# Reviewing an antibody Fv against the molybdopterin synthase sulfur carrier subunit

The starting design is an antibody Fv that sits across the strands and C-terminal tail of the molybdopterin synthase sulfur carrier subunit from Alteromonadales.

Target sequence: MMKVLFFAMLRERLECAELQLEQTQPTTVAEVLERLKARSEKWQATLENQELLAAINQRFVDFDASVQHGDELAFFPPVTGG

Starting design: VH: QVQLQESGPGLVKPSETLSLTCTVSGFSVSDGILHWVRQAPGKGLEWLGVILEENFKLYNTPFTSRLTISVDTSKNQFSLKLSSVTAADTAVYYCAREDDDSIAHWGQGTLVTVSS VL: EIVLTQSPDFQSVTPKEKVTITCRASQSVKKHLHWYQQKPDQSPKLLIKHASTLASGIPSRFSGSGSGTDFTLTINSLEAEDAATYYCQQGYKLPVTFGQGTKLEIK

Modelled complex:
Amino acid sequence: MMKVLFFAMLRERLECAELQLEQTQPTTVAEVLERLKARSEKWQATLENQELLAAINQRFVDFDASVQHGDELAFFPPVTGG
Amino acid sequence: QVQLQESGPGLVKPSETLSLTCTVSGFSVSDGILHWVRQAPGKGLEWLGVILEENFKLYNTPFTSRLTISVDTSKNQFSLKLSSVTAADTAVYYCAREDDDSIAHWGQGTLVTVSS
Amino acid sequence: EIVLTQSPDFQSVTPKEKVTITCRASQSVKKHLHWYQQKPDQSPKLLIKHASTLASGIPSRFSGSGSGTDFTLTINSLEAEDAATYYCQQGYKLPVTFGQGTKLEIK
Repeated sequence: MMKVLFFAMLRERLECAELQLEQTQPTTVAEVLERLKARSEKWQATLENQELLAAINQRFVDFDASVQHGDELAFFPPVTGG
Repeated sequence: QVQLQESGPGLVKPSETLSLTCTVSGFSVSDGILHWVRQAPGKGLEWLGVILEENFKLYNTPFTSRLTISVDTSKNQFSLKLSSVTAADTAVYYCAREDDDSIAHWGQGTLVTVSS
Repeated sequence: EIVLTQSPDFQSVTPKEKVTITCRASQSVKKHLHWYQQKPDQSPKLLIKHASTLASGIPSRFSGSGSGTDFTLTINSLEAEDAATYYCQQGYKLPVTFGQGTKLEIK
């Protein structure tokens, strides 16, 4: 299980601050993002229509980074992007 | 109107911890995306880190082991602690707030000198 | 990390001239490039956000353009109070980075 967090306008548009995802195999941030997009049309539209940044355990990472069991993965928009 | 004000000691001894406080008004510290940025004398701007909320902070890579950013909601303040300082940490330190995904509101800055 | 390289580092200019400052990013930041003005002993002041949008209260003689990796700040008809150091900044990817600065002086 991993915890996934959403900040700023992602939190507002998704109406979701956090959720838990089952993880049974090694995965990347990019793969987690694709799973989140598949949840609904709202999730796909929200996550696809803006640039995103990611952090694992409060350290910023690229989207090819591995996510481990028990990790906290966060998504947020660019600090100075709009 | 949004205002930010840095405060803290202007002189810190090498190997000690630099502590600064940013007092904000016109918004709650819990509602803002807040940054620390520094500028060594005669040099450019260096981003130190950001707080997205009380329990979620991101630090620039060179500072991950020495830097702590925190908030005190009751005082409407956020703070910076930088441990094990050297002369290279001498700088003007700015706190700043994002507005519409840009860093638009800056404090006046406070000079911290690291010297024996 | 994304390196921002400004040009020139320094320029001595005459009032009423047009001034152009460039910023090149080491990889695309799309339009997530911002410009700041900093006068001596003052904090940075946001001039241009998102490559081309004038920040609130900034005179119309300032403008920005560009996308991707190549960006330009233009000061049309320079005024004496425009003597300052100018920085570009990106937050498209972390860490947030700034250009090295361009210092403008009045002749």

CDR-H2 covers target L5, F7, A74 and F76 and forms backbone hydrogen bonds to target Q58. VH W47 and CDR-L3 meet target F60, while CDR-H3 and several VL residues receive the tail around target T80. Salt bridges join VH E53 to target R11 and VL K30 to target E51.

All structures and binding outcomes here are computed, and none is an experimental measurement. Numbering is sequential along each chain, and binder residues are marked VH or VL. Each candidate is built on and compared with the template, the best design at that point.

## VL L94V/P95W

With VL L94V/P95W, predicted affinity decreases sharply. In the template, VL L94 lies against target L53, F60 and F76, and VL P95 also meets F60. The candidate cannot be placed reliably. Valine may fall short of this hydrophobic patch, or tryptophan may crowd it, but the two effects cannot be separated.

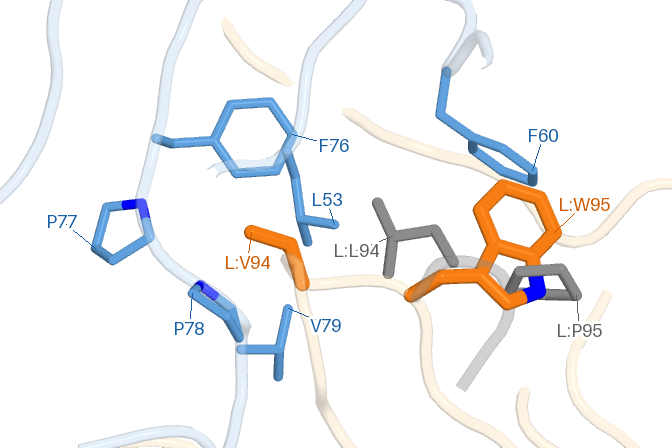
VL L94V/P95W laid onto the template's pose, with old side chains gray, new ones orange, and target L53, F60, F76 and P77 to V79 blue. Dashes in these pictures mark polar contacts in a single prediction; a bond that most other predictions lack is treated as absent in the text.

## VH F56Q/E98W

The pair VH F56Q/E98W is far inferior by the score. VH F56 normally covers target L5, F7, Q58 and A74, and VH E98 touches target V79. No dependable pose emerges. Losing a ring over the strands, adding bulk beside the tail, or both could be responsible.

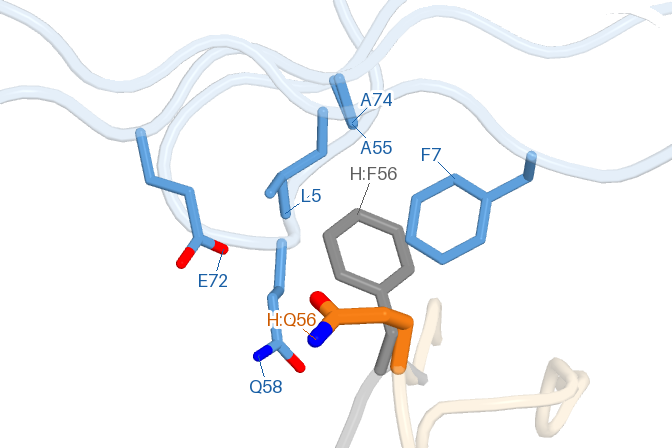
VH F56Q laid onto the template's pose, near target L5, F7, Q58 and A74.

## VL L94F

Computed binding goes down steeply with VL L94F. Leucine fits among target L53, F60 and F76, whereas phenylalanine leaves the binding mode uncertain. Both are hydrophobic, so the larger, rigid ring is probably a poor match in shape.

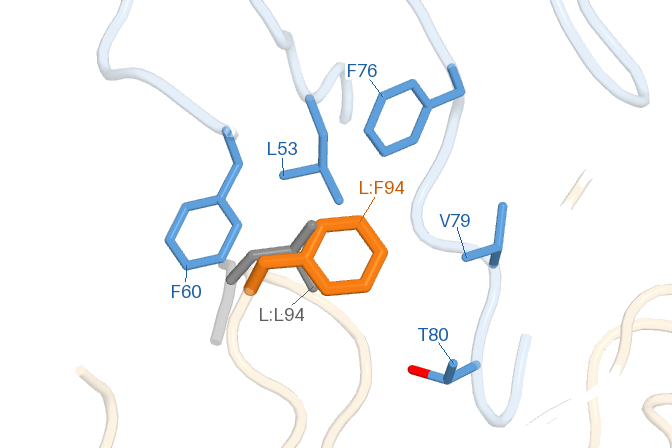
VL L94F beside target L53, F60 and F76.

## VH F56H

VH F56H greatly decreases predicted affinity, and the complex has no convincing pose. Histidine keeps a ring but is smaller and more polar than phenylalanine, which likely suits the nonpolar surface of target L5, F7 and A74 poorly.

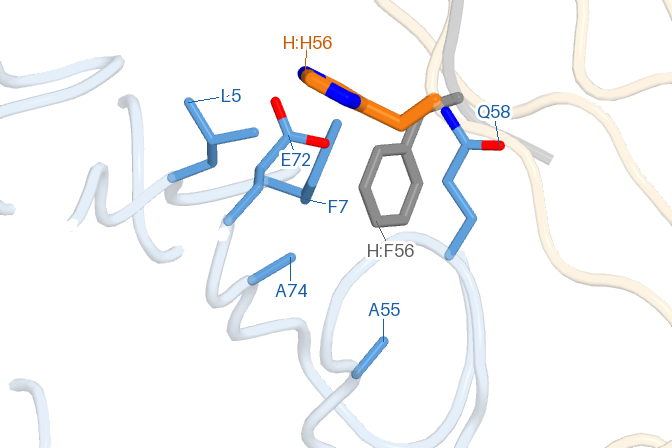
VH F56H with target L5, F7, Q58 and A74.

## VH L58I

The VH L58I candidate is inferior by the score. Leucine contacts target Q58, R59 and F76; isoleucine keeps F76 but trades the other two for F60. Branching closer to the backbone seems to fit less well against this target loop.

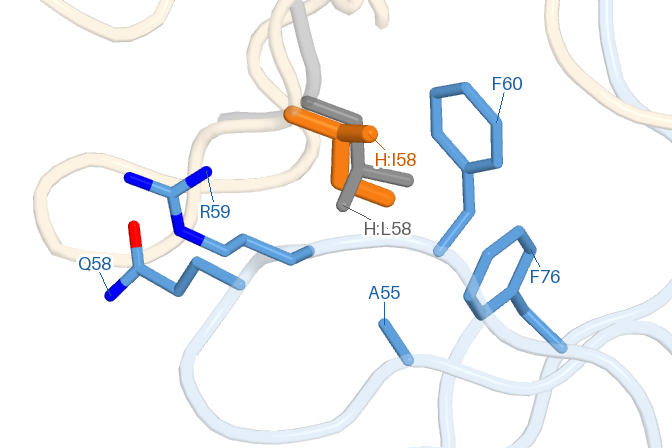
VH L58I among target Q58, R59, F60 and F76.

## VH F56Y

With VH F56Y, computed binding goes up, and this candidate becomes the template. Tyrosine covers target L5, F7, Q58 and A74 just as phenylalanine does. It preserves the aromatic surface and adds a hydroxyl, but no new contact explains the gain.

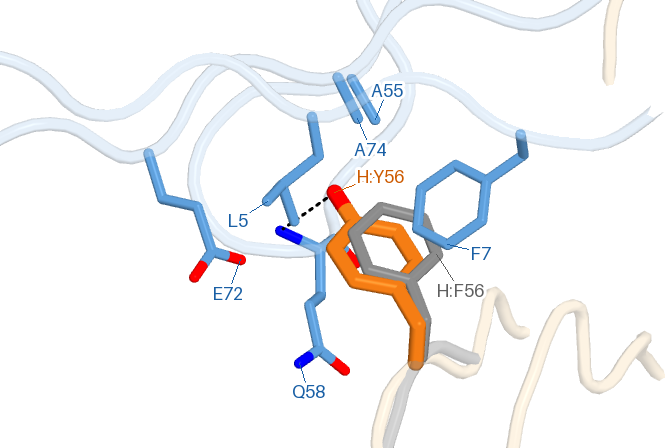
VH F56Y against target L5, F7, Q58 and A74.

## VH L58T

Predicted affinity decreases markedly with VH L58T. The template's leucine rests on target Q58 and F76, while the candidate has no trustworthy placement. Threonine is shorter, polar and branched near the backbone, so it probably covers target F76 poorly.

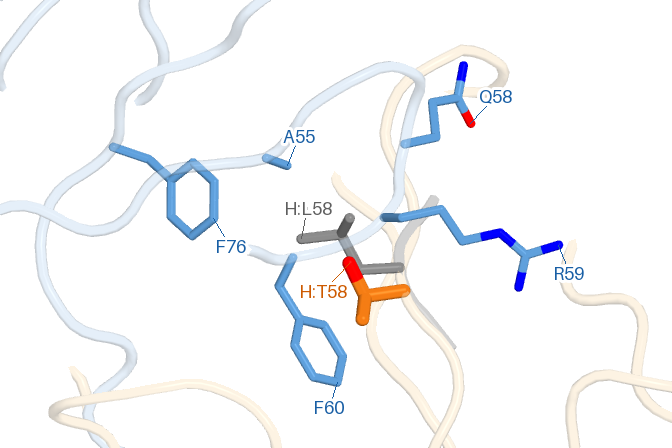
VH L58T laid onto the template's pose, near target Q58, R59, F60 and F76.

## VL K30S

VL K30S leaves computed binding about level and is not adopted. Lysine's salt bridge to target E51 disappears, and serine only grazes that residue. The charge pair appears to contribute little overall, as often happens where water competes for both partners.

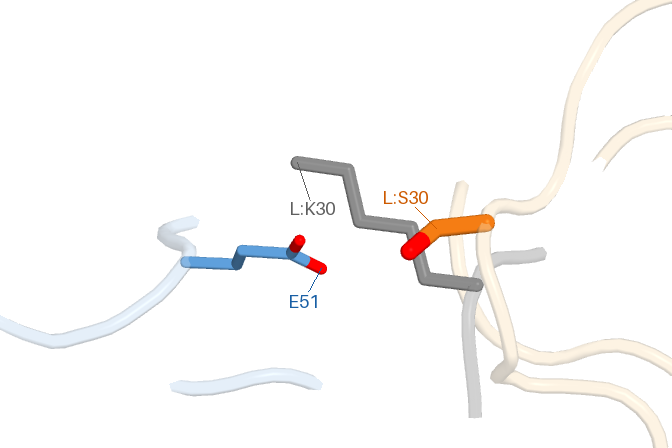
VL K30S next to target E51.

## VH K57L

By the score, VH K57L is inferior. The backbone hydrogen bond to target Q58 survives, but VL L94 loses contact with target L53. Leucine gains no hydrophobic partner and may subtly alter how the Fv sits, although the local contacts give no clear cause.

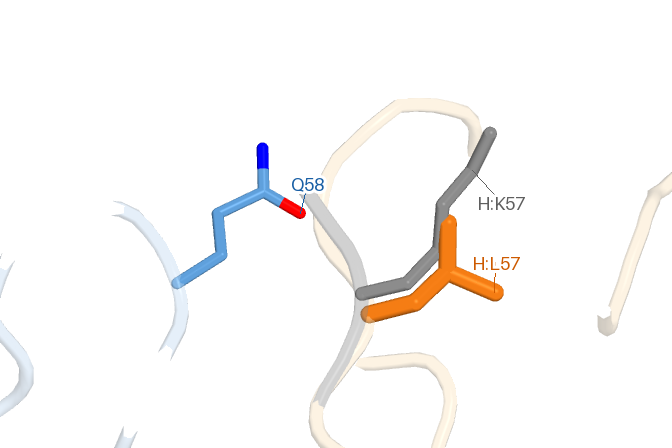
VH K57L beside target Q58.

## VH S102N with VL P95G

Combining VH S102N with VL P95G sends computed binding far down. VH S102 brushes target T80, while asparagine finds no lasting contact. Glycine at VL 95 gives up most of proline's contact with target F60.

The pose shifts. VH E54 gains a salt bridge to target R11, and VH Y56 and L58 reach target F76 and F60, respectively. However, VH L52 leaves target F7, VH E98 leaves target V79, and VH N55 loses its bond to target Q58. A more flexible CDR-L3 is a plausible cause, but neither replacement is tested alone.

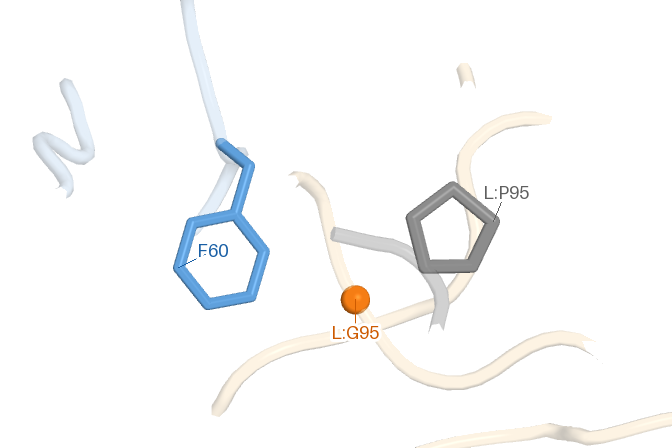
VL P95G beside target F60.

## VH L58S

VH L58S is far inferior by the score. Leucine's contacts with target Q58 and F76 give way to an unresolved pose. Together with isoleucine and threonine, serine suggests that this position needs both hydrophobic bulk and leucine's shape.

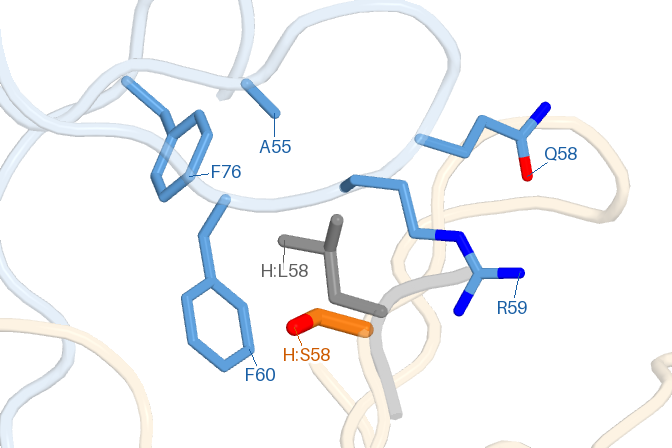
VH L58S laid onto the template's pose, near target Q58, R59, F60 and F76.

## VL K30S/Y92G

Predicted affinity increases with VL K30S/Y92G, and both replacements enter the template. Target E51 loses its salt bridge to VL K30 and its hydrogen bond and packing with VL Y92. The serine only skims target E51, and the glycine lightly touches target L53 and P78.

Because VL K30S alone is neutral, the gain points to VL Y92G, at least alongside serine. Removing the ring may relieve crowding or let CDR-L3 take a more suitable backbone shape.

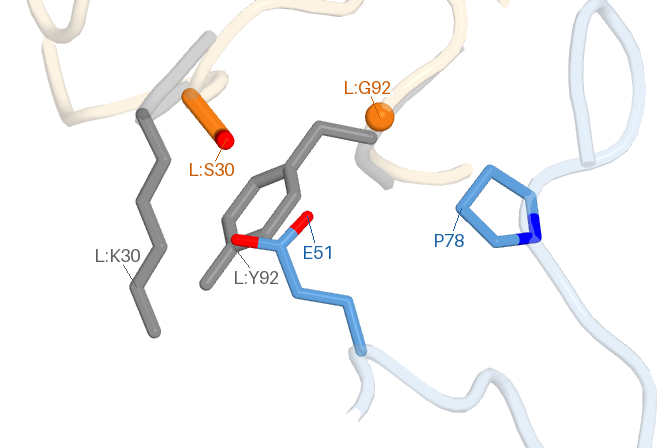
VL K30S/Y92G with target E51 and P78.

## VH K57A

Predicted affinity is essentially unchanged by VH K57A, so lysine stays. The backbone bond to target Q58 fades to a marginal contact. Meanwhile, VH I103 moves from target T80 to G82, and VL Q89 bonds to the backbone of both. These changes may offset each other, and lysine's charge seems dispensable.

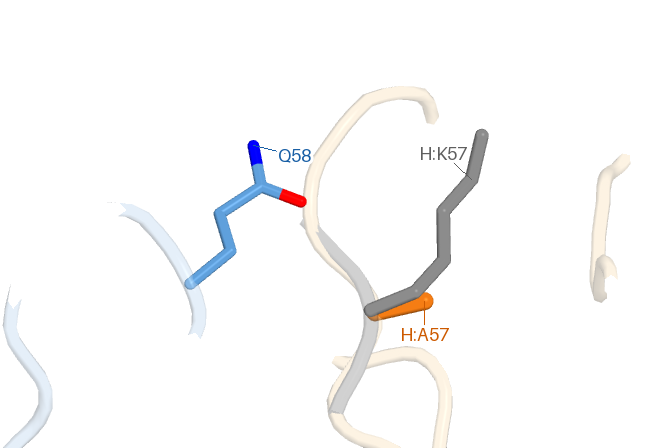
VH K57A near target Q58.

## VL Q89L

VL Q89L roughly ties with the template by the score and is not retained. Glutamine's hydrogen bond to target T80 is lost, as are the bonds from VH E98 and D101 to the backbone of target T80 and G81. Leucine hardly reaches the tail, so the contacts do not explain this tolerance.

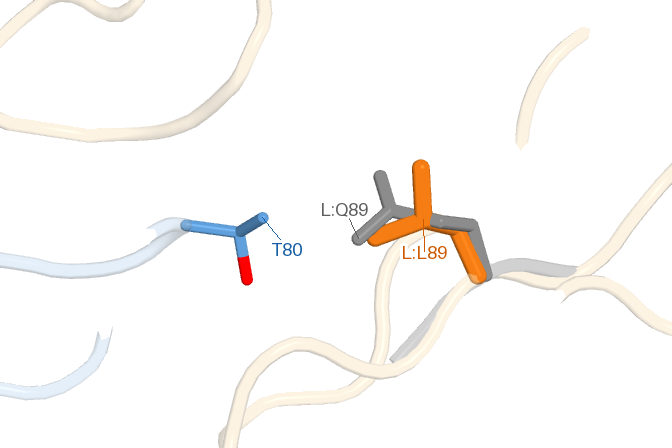
VL Q89L beside target T80.

## VL Q89Y

Computed binding goes down with VL Q89Y. Tyrosine loses the bond to target T80 and finds no stable partner. The Fv shifts, bringing VH I33 onto target T80 but breaking the contacts of VH L52, E98 and D101 with target F7, V79 and G81, respectively. Since leucine is tolerated, bulk is a likelier cause than the missing bond.

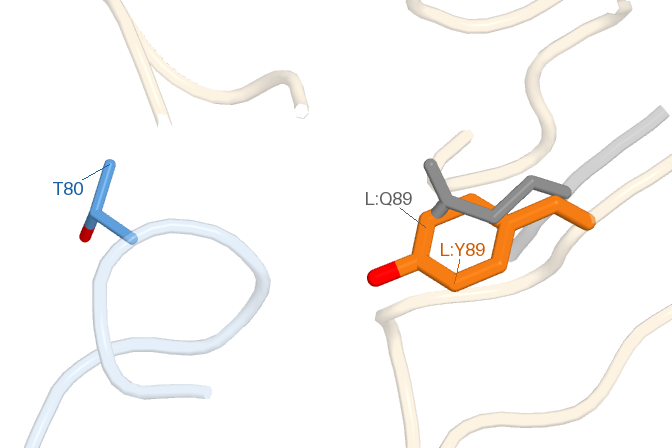
VL Q89Y beside target T80.

## VH I103Q

VH I103Q is superior by the score and joins the template. Isoleucine lies against target T80, whereas glutamine makes no persistent target contact. Elsewhere, VH I33 gains target V79 and VH H35 gains target G81 and G82, while VH D101 loses its backbone bond to G81. The benefit looks indirect: the replacement may let the tail settle against CDR-H1.

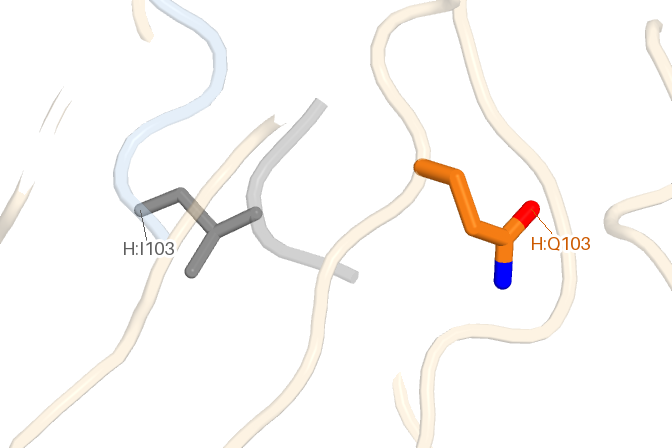
VH I103Q with the old binder laid onto the new pose and no target residue close enough to draw.

## VL S30K

The reversion VL S30K makes little difference to predicted affinity, and serine is kept. In this template, serine hydrogen-bonds to target E51. Lysine restores the salt bridge, and VL H32 also packs against E51, yet the charge pair again appears to offer no net advantage.

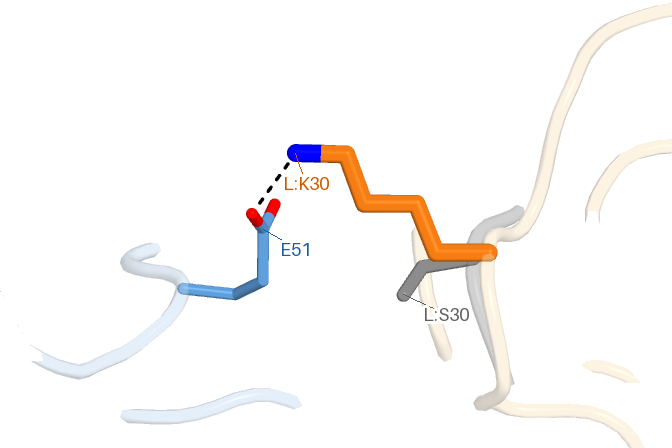
VL S30K next to target E51.

## The resulting design

The best design carries VH F56Y/I103Q and VL K30S/Y92G. It is far superior to the start by the score, and its interface is predicted with confidence.

Final design: VH: QVQLQESGPGLVKPSETLSLTCTVSGFSVSDGILHWVRQAPGKGLEWLGVILEENYKLYNTPFTSRLTISVDTSKNQFSLKLSSVTAADTAVYYCAREDDDSQAHWGQGTLVTVSS VL: EIVLTQSPDFQSVTPKEKVTITCRASQSVSKHLHWYQQKPDQSPKLLIKHASTLASGIPSRFSGSGSGTDFTLTINSLEAEDAATYYCQQGGKLPVTFGQGTKLEIK

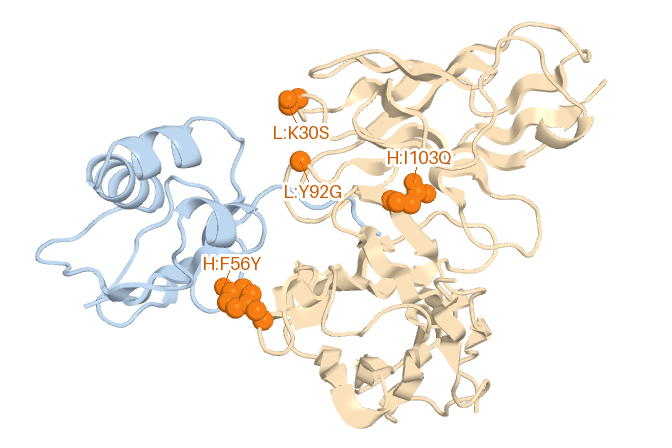
The whole final complex, with the target pale blue, the binder pale orange and side chains that differ from the start as orange spheres.

## What this target wants from a binder

The predictions favor closely fitted hydrophobic side chains over the strands and target F60. At VH 56, that means a six-membered aromatic ring, preferably tyrosine, over target L5, F7 and A74. Leucine is preferred at VH 58 and VL 94, both against target F76. VL P95 is worth keeping beside target F60, though it is only changed in pairs. VH W47, L52 and E53 also hold this face but remain untested.

Around the tail, the predictions appear to favor room and polar partners for the target backbone. With glutamine at VH 103, target V79 to G82 lie along VH H35 and E98, with further hydrogen bonds from VL Y36, Q89 and G91. Glycine is favored over tyrosine at VL 92. VL 30 accepts lysine or serine, VH 57 lysine or alanine, and VL 89 glutamine or leucine.

The predictions disfavor histidine at VH 56, leucine at VH 57, small or beta-branched residues at VH 58, and the aromatic rings tried at VL 89 and 94. A salt bridge to target E51 is optional, while fit over the hydrophobic face deserves priority.